# Editing a minibinder against a Streptomyces antitoxin

Our target is the Xre family antitoxin component of a Streptomyces toxin-antitoxin system.

Here is its sequence: MNSENEGVDESGWDLEPGDESAPLIEAVGRLVRFCREQAGMRVADFAQAMGYGEDMIRKIERGARIPRVEFLDRADDVLNAHGHLRAFMEDVEKAQYPKKVRELKQMEDRAVEMLLYSNHNVHGLLQTREFAQALLGTWRPKLSAEDLDRAVAGRMARQVILQREPAAELSFVQEQVTLERPIGGTMVLRRQLEHLLEVAQLPNVEFQVMPTTRADHPGTSGRIQVLKFGDGTGAGRTDDEFGGRPVSSPRQLQILELRYGIIRTQALSPGESLAFIEQALGAL

And here is the starting binder: MEDLTIEELKELRKELIKEAGEVLIEIFDLAYEKFKASKSNGSSESDGKEAEELMEIAFRILYEFRARLKEIDERIEEAEEEEFDDDDD

Computed backbone of the complex, before any changes:
Amino acid sequence: MNSENEGVDESGWDLEPGDESAPLIEAVGRLVRFCREQAGMRVADFAQAMGYGEDMIRKIERGARIPRVEFLDRADDVLNAHGHLRAFMEDVEKAQYPKKVRELKQMEDRAVEMLLYSNHNVHGLLQTREFAQALLGTWRPKLSAEDLDRAVAGRMARQVILQREPAAELSFVQEQVTLERPIGGTMVLRRQLEHLLEVAQLPNVEFQVMPTTRADHPGTSGRIQVLKFGDGTGAGRTDDEFGGRPVSSPRQLQILELRYGIIRTQALSPGESLAFIEQALGAL
Amino acid sequence: MEDLTIEELKELRKELIKEAGEVLIEIFDLAYEKFKASKSNGSSESDGKEAEELMEIAFRILYEFRARLKEIDERIEEAEEEEFDDDDD
Repeated sequence: MNSENEGVDESGWDLEPGDESAPLIEAVGRLVRFCREQAGMRVADFAQAMGYGEDMIRKIERGARIPRVEFLDRADDVLNAHGHLRAFMEDVEKAQYPKKVRELKQMEDRAVEMLLYSNHNVHGLLQTREFAQALLGTWRPKLSAEDLDRAVAGRMARQVILQREPAAELSFVQEQVTLERPIGGTMVLRRQLEHLLEVAQLPNVEFQVMPTTRADHPGTSGRIQVLKFGDGTGAGRTDDEFGGRPVSSPRQLQILELRYGIIRTQALSPGESLAFIEQALGAL
Repeated sequence: MEDLTIEELKELRKELIKEAGEVLIEIFDLAYEKFKASKSNGSSESDGKEAEELMEIAFRILYEFRARLKEIDERIEEAEEEEFDDDDD
């Protein structure tokens, strides 16, 4: 857990100069210190109770580090702060939102392996530009033309990971229905499927289809995305109404990897999957 | 506020956070100094009570800030809902 230079497993974030959340984070730090001293606790005792290093506690108290909201929740209990620290959880989470987005992108850039199960749409890393445009065009509330172009361009820019050096190992499992729904029309779907055949030829890509005849696999709870890093740690992503939230708890990651493993055994083999796509193309 | 662009809303958000944070810092610093004074020299129920009153003021400010921030964030969310996970599900 001690990563004073760079928190990989989300112990918090260093506050950068000019960060717009700085005044709020400094206020939170003042409150943490006040509550700790009201409780009569030394920094060393508080750090031990929290499972943190003393330097991390000192950084939080002086406003140099953005704490995770879970820190505030637990610190409220440990310091007997009567909800005062817990009261800031929502505000801290909202203030750090741009930082979380940047950390997710950095995690993708660092990943050495990605496990990607998609049950509703073709995964964004696999989309052609025109498929992405058609898909995003179905979104409501409707995007302005400028916002749509920006979103499509951003999605295409992410795809550099397919051919990055050093290579990441990418495993995709796509539900059969994601390859049959003619988003954008038959010709857009055809070109999307042709693109999948090309991507599947990349040496770092494994592509598999989950046939609709498989009813007993754990993908029914939604998509799975697992990123694995060179240092042996990982991050997952869970669905929510307005976007994904990173998951890096070792226990939750083990569950996601178990589910992905079962999903892979139920899917068609890579060779059978390519044959499936070729047959689907023939039927268009 | 109904005429603000996304960028104007983001700037308003930034200024609101700055103003609230600076006020809260000042109040928490003063409350802390009153608390420390209540523990030294044997004086003073007055300083301890004053620290408590400052904390009450801080949380009223927090709740007002939260209400205003929520309104701004709802307007921003309405404008930006598509960006991160619309390629799946």

Nothing is measured in a lab: the structures are predicted, and each effect is judged by how a model rates the interface.

## 1. D29L/D89E

We begin with D29L/D89E, and predicted binding is much weaker. In the starting binder, Asp29 on helix 1 forms a salt bridge with target Arg30, while Asp89 in the tail hydrogen-bonds to target His120. Leucine cannot pair with a charge, which may be the problem, but this candidate has no reliable pose to inspect. The starting design remains the current lead.

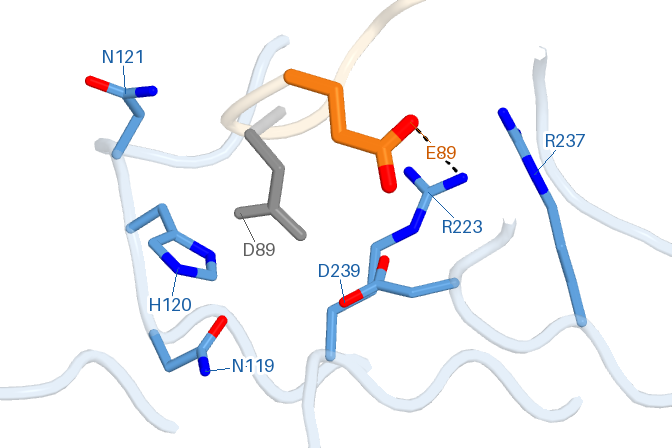
D89E is shown near target His120, Asn121 and Arg223, with the old side chain gray, the new one orange and target residues blue. Dashes in these pictures mark polar contacts in a single prediction; the description keeps to bonds found in a majority of the models.

## 2. A31G

Next, A31G comes out behind in the prediction. Both alanine and glycine only graze target Phe34, so that contact explains little, although the pose moves. Perhaps flexible glycine loosens helix 1.

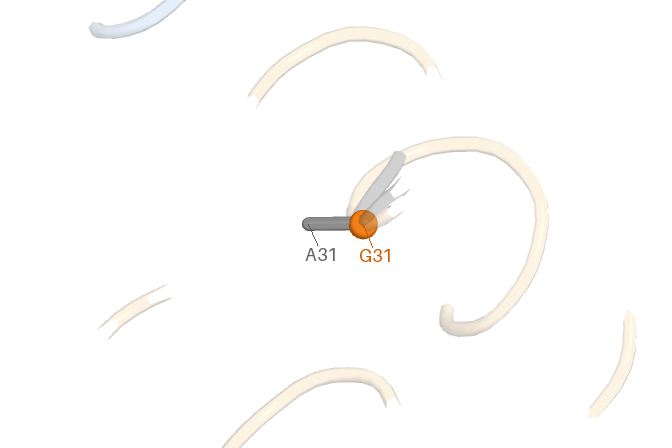
A31G appears with the old binder overlaid on the new pose and no target residue close enough to draw.

## 3. D73Q/E81Y

With D73Q/E81Y, predicted binding hardly changes. On binder helix 2, Asp73 brushes target Lys94 and Glu81 rests against target Trp139. Neither replacement finds a lasting partner, so those contacts seem dispensable.

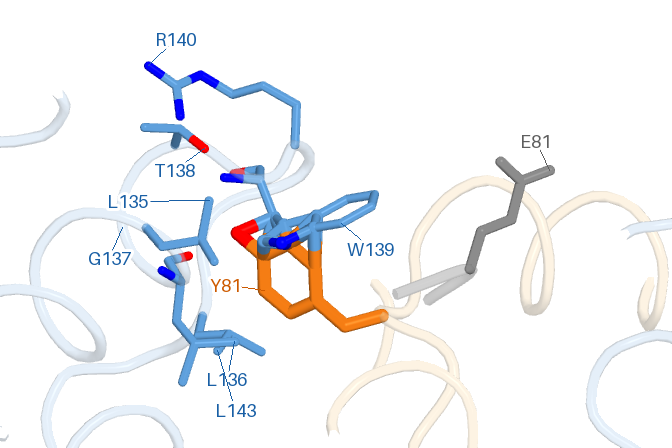
Here is E81Y, with target Leu135, Trp139 and Leu143.

## 4. L24F

L24F is expected to reduce affinity. Leu24, on binder helix 1, packs against target Phe88, whereas phenylalanine meets target Ala27. The binder shifts, and its Arg13 and Lys18 lose contacts. The larger ring probably fits poorly where leucine sits.

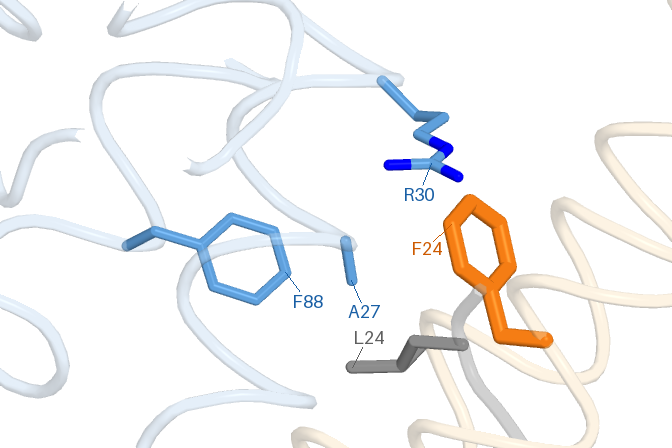
L24F is drawn beside target Ala27, Arg30 and Phe88.

## 5. Y63K

Now take Y63K, which leaves the prediction about level. Tyr63, on binder helix 2, only skims target Ala87, and lysine makes no consistent contact. The pose moves, but this position apparently has little to lose.

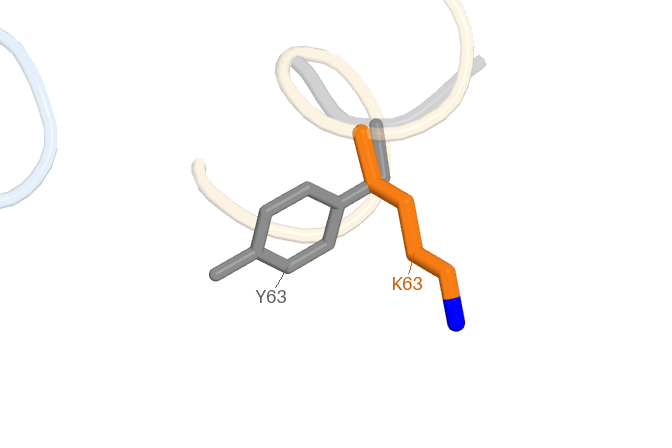
Y63K is shown in overlay, with no target residue in range.

## 6. I25L/E82K

I25L/E82K is expected neither to help nor to hurt. Ile25, on binder helix 1, lies against target Pro23, Glu26 and Ala27. In a shifted pose, leucine trades Pro23 for target Arg30, plausibly an even exchange. Binder position 82 has no stable partner with either charge.

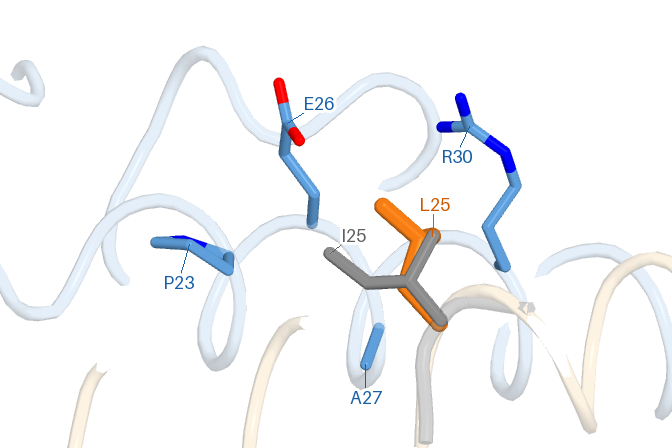
I25L appears among target Pro23, Glu26, Ala27 and Arg30.

## 7. K10Y/E81V

For K10Y/E81V, predicted binding is stronger. On binder helix 1, Lys10 has no regular partner, but Tyr10 packs against target Arg102, and an aromatic ring should suit arginine better than another positive charge does. On helix 2, Val81 gives up target Trp139 and just reaches target Ala151.

The pose also shifts, adding packing by binder Ile17, Glu22 and Phe84 while breaking the salt bridge from binder Arg13 to target Glu20. We cannot credit either edit alone, and both go forward in the current lead.

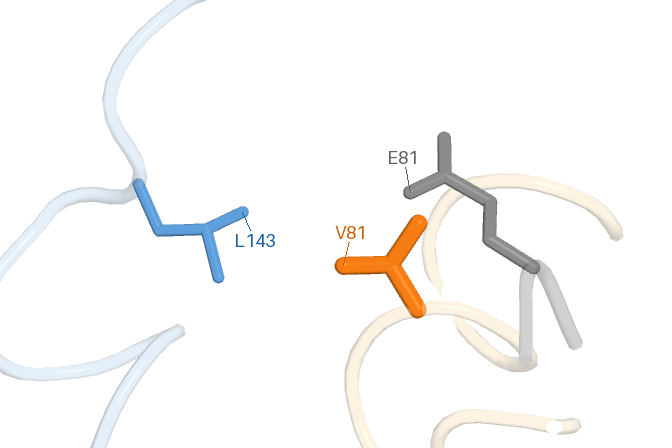
E81V is shown in overlay near target Leu143.

## 8. E82R

Adding E82R makes no clear difference to predicted affinity. In the current lead, Glu82 on helix 2 leans on target Arg150, while arginine leans on target Leu143. Neither forms a salt bridge, which may be why reversing the charge is tolerated.

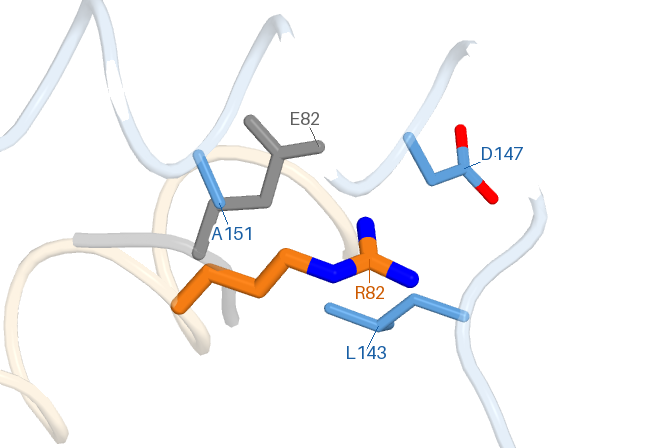
E82R is drawn with target Leu143, Asp147 and Ala151.

## 9. D87P

D87P comes out roughly even in the prediction. Asp87, in the binder's tail, forms a salt bridge with target Arg223, while proline merely brushes target Asn121. As the pose moves, binder Asp29 gains a bridge to target Arg33, possibly offsetting the loss.

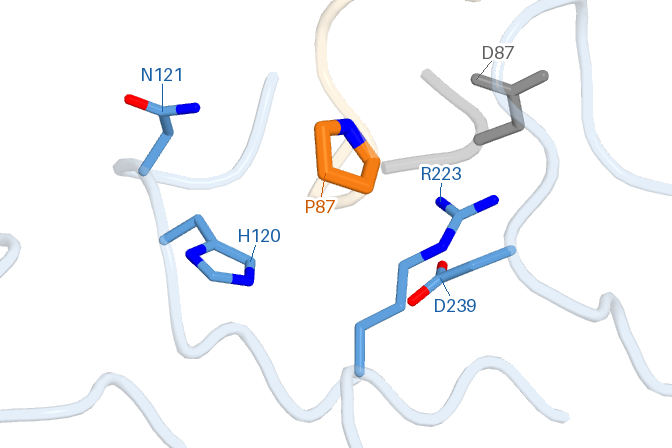
Here is D87P, with target His120, Asn121 and Arg223.

## 10. D89N

With D89N, predicted binding holds steady. Binder Asp89 sits against target Asn121 and makes a backbone hydrogen bond to target Gln127. Asparagine keeps only a faint touch on Asn121, so the current lead seems not to need this side chain's charge.

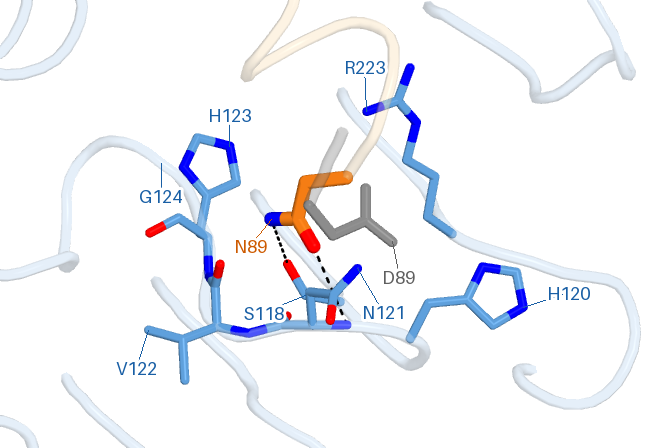
D89N appears near target His120, Asn121 and His123.

## 11. M55A/D86S

M55A/D86S is predicted to destabilize the complex severely. Met55, on binder helix 2, nestles against target Leu31 and Phe34, and the much shorter alanine loses both. In the tail, Ser86 cannot keep Asp86's salt bridge to target Arg155. I suspect the lost hydrophobic packing, but either edit could contribute, and we keep neither.

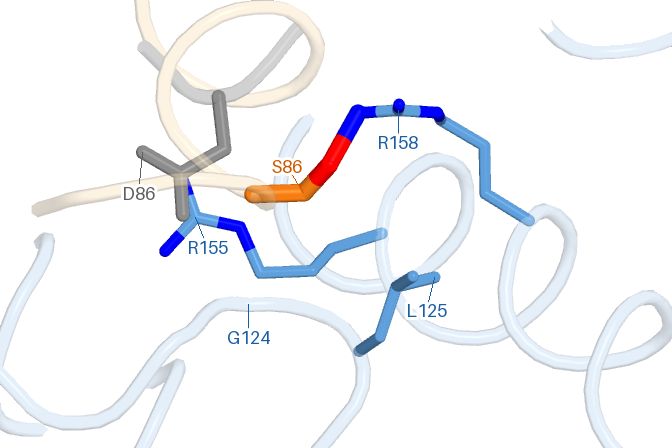
D86S is shown with target Arg155 and Arg158.

## 12. E22R/F59Y

The pair E22R/F59Y is expected to hurt. On binder helix 1, Arg22 loses most of Glu22's contact with target Pro23. On helix 2, Phe59 meets target His84, Ala87 and Phe88, but tyrosine drops Phe88, and binder Met55 loses target Leu31. The added hydroxyl may disturb this largely hydrophobic patch, though we cannot rule out the arginine.

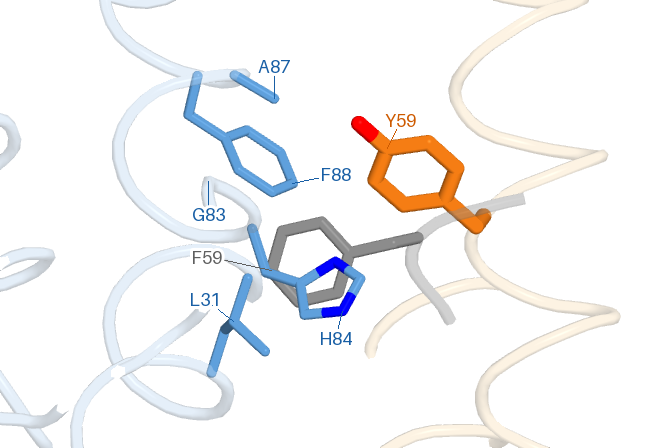
F59Y is drawn among target Leu31, His84, Ala87 and Phe88.

## 13. F59N

What about F59N? Predicted affinity is essentially unchanged. Asparagine gives up the ring's packing and only grazes target His84. Elsewhere, binder Asp29 gains a salt bridge to target Arg33, and binder Asp85 a backbone hydrogen bond to target Arg223. These may compensate, but the contacts do not fully explain the tolerance.

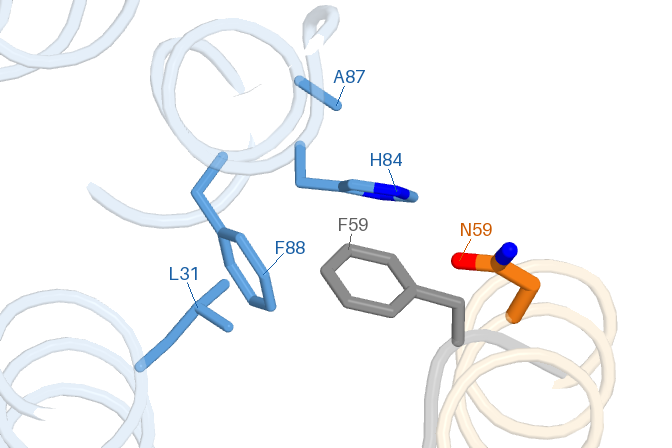
F59N appears beside target Leu31, His84, Ala87 and Phe88.

## 14. E22G/D85E

E22G/D85E roughly ties with the current lead in the prediction. Binder Gly22 retains little contact with target Pro23, and Glu85 in the tail loses Asp85's salt bridge to target Arg237. New packing by binder Met55 and Leu62 in the shifted pose may make up the difference.

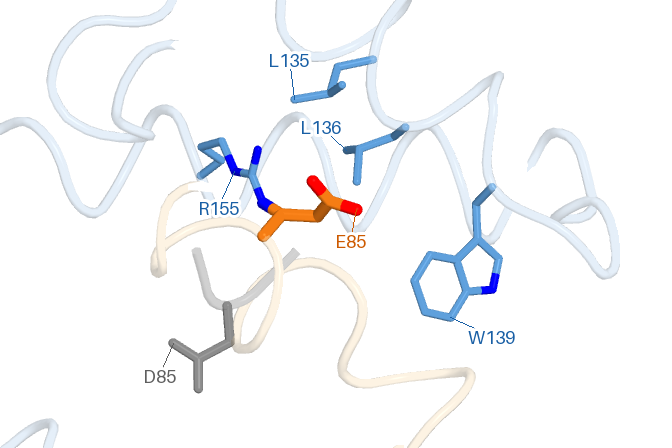
D85E is shown with target Leu135, Trp139 and Arg155.

## 15. I25T

I25T is expected to enhance affinity. In the current lead, Ile25 contacts target Pro23, Glu26, Ala27 and Arg30. Threonine keeps the packing against Glu26 and Arg30 and hydrogen-bonds to the backbone of Ala27. A small polar side chain plausibly suits this charged stretch of target helix.

The pose adjusts too: binder Asp29 gains target Arg33 and binder Met55 gains target His84, although binder Tyr32 loses its hydrogen bond to target Glu37. This candidate becomes the current lead.

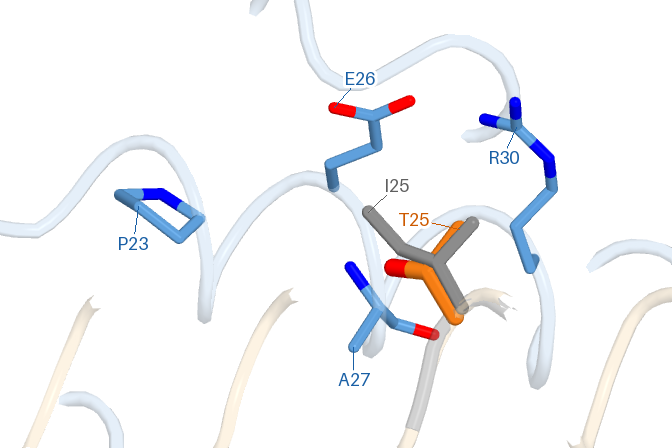
I25T is drawn with target Pro23, Glu26, Ala27 and Arg30.

## 16. K36M

K36M has little effect on predicted binding. In the current lead, Lys36 on helix 1 has no persistent contact. Methionine settles against target Glu37, which also gains a salt bridge from binder Lys39. Extra contacts, then, need not move the prediction.

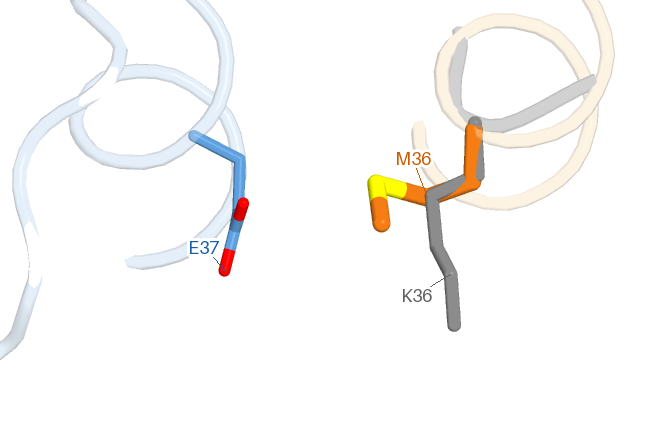
K36M appears next to target Glu37.

## 17. L24F/V81D

L24F/V81D comes out far behind in the prediction. Binder position 24 again trades target Phe88 for Ala27, the pose shifts, and binder Arg13, Lys18 and Thr25 lose contacts. That echo of candidate 4 implicates the ring. Neither valine nor aspartate at binder position 81 holds a target contact, so the reason for the larger drop is unclear.

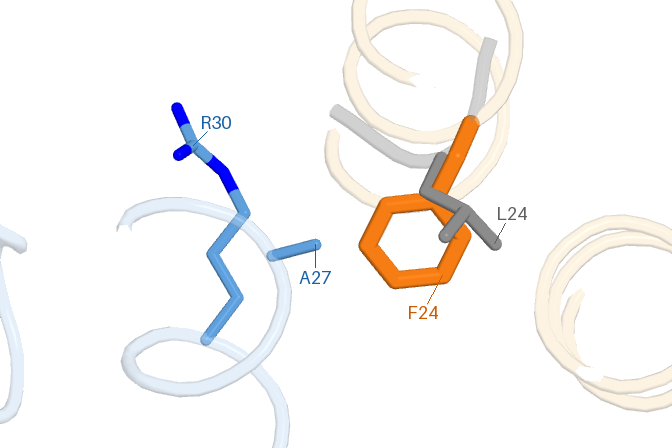
L24F is shown in overlay with target Ala27 and Arg30.

## What this target wants

The best design overall is candidate 15, which carries K10Y/I25T/E81V and is predicted to bind more strongly than the start.

Here is its sequence: MEDLTIEELYELRKELIKEAGEVLTEIFDLAYEKFKASKSNGSSESDGKEAEELMEIAFRILYEFRARLKEIDERIEEAEVEEFDDDDD

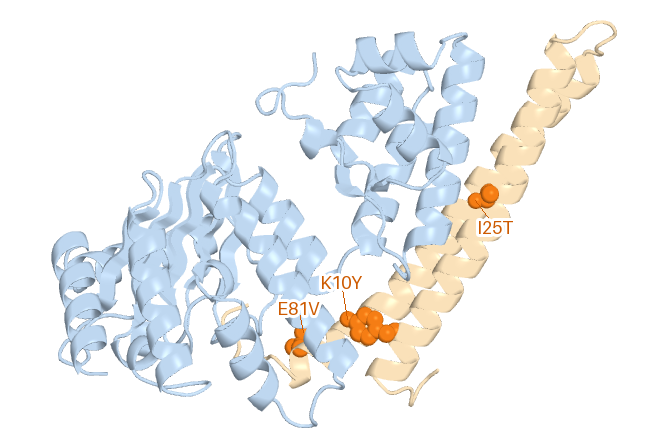
The final complex shows the target in pale blue, the binder in pale orange and side chains changed from the start as orange spheres.

The predictions favor a hydrophobic face built from two binder helices. Leu24, Phe28, Tyr32, Phe35, Met55, Phe59 and Leu62 cover the patch around target Leu31, Phe34, His84 and Phe88, although position 59 tolerates asparagine. Around that face, the favored design supplies polar partners: binder Thr25 for the backbone of target Ala27, acidic Asp29 for target Arg30 and Arg33, and basic Arg66 for target Asp91.

Binder Tyr10 and Val81 are favored as a pair, though neither keeps a firm contact in the final model. The acidic tail changes partners readily and accepts several substitutions.

As for what to avoid, the predictions disfavor phenylalanine at binder position 24 and glycine at 31. They also argue against D29L/D89E, M55A/D86S and E22R/F59Y, where the individual edits remain unseparated. So the cautious reading is to preserve the binder's Leu24 and Met55 packing and its Asp29 charge, and to offer a small hydrogen-bond donor at position 25.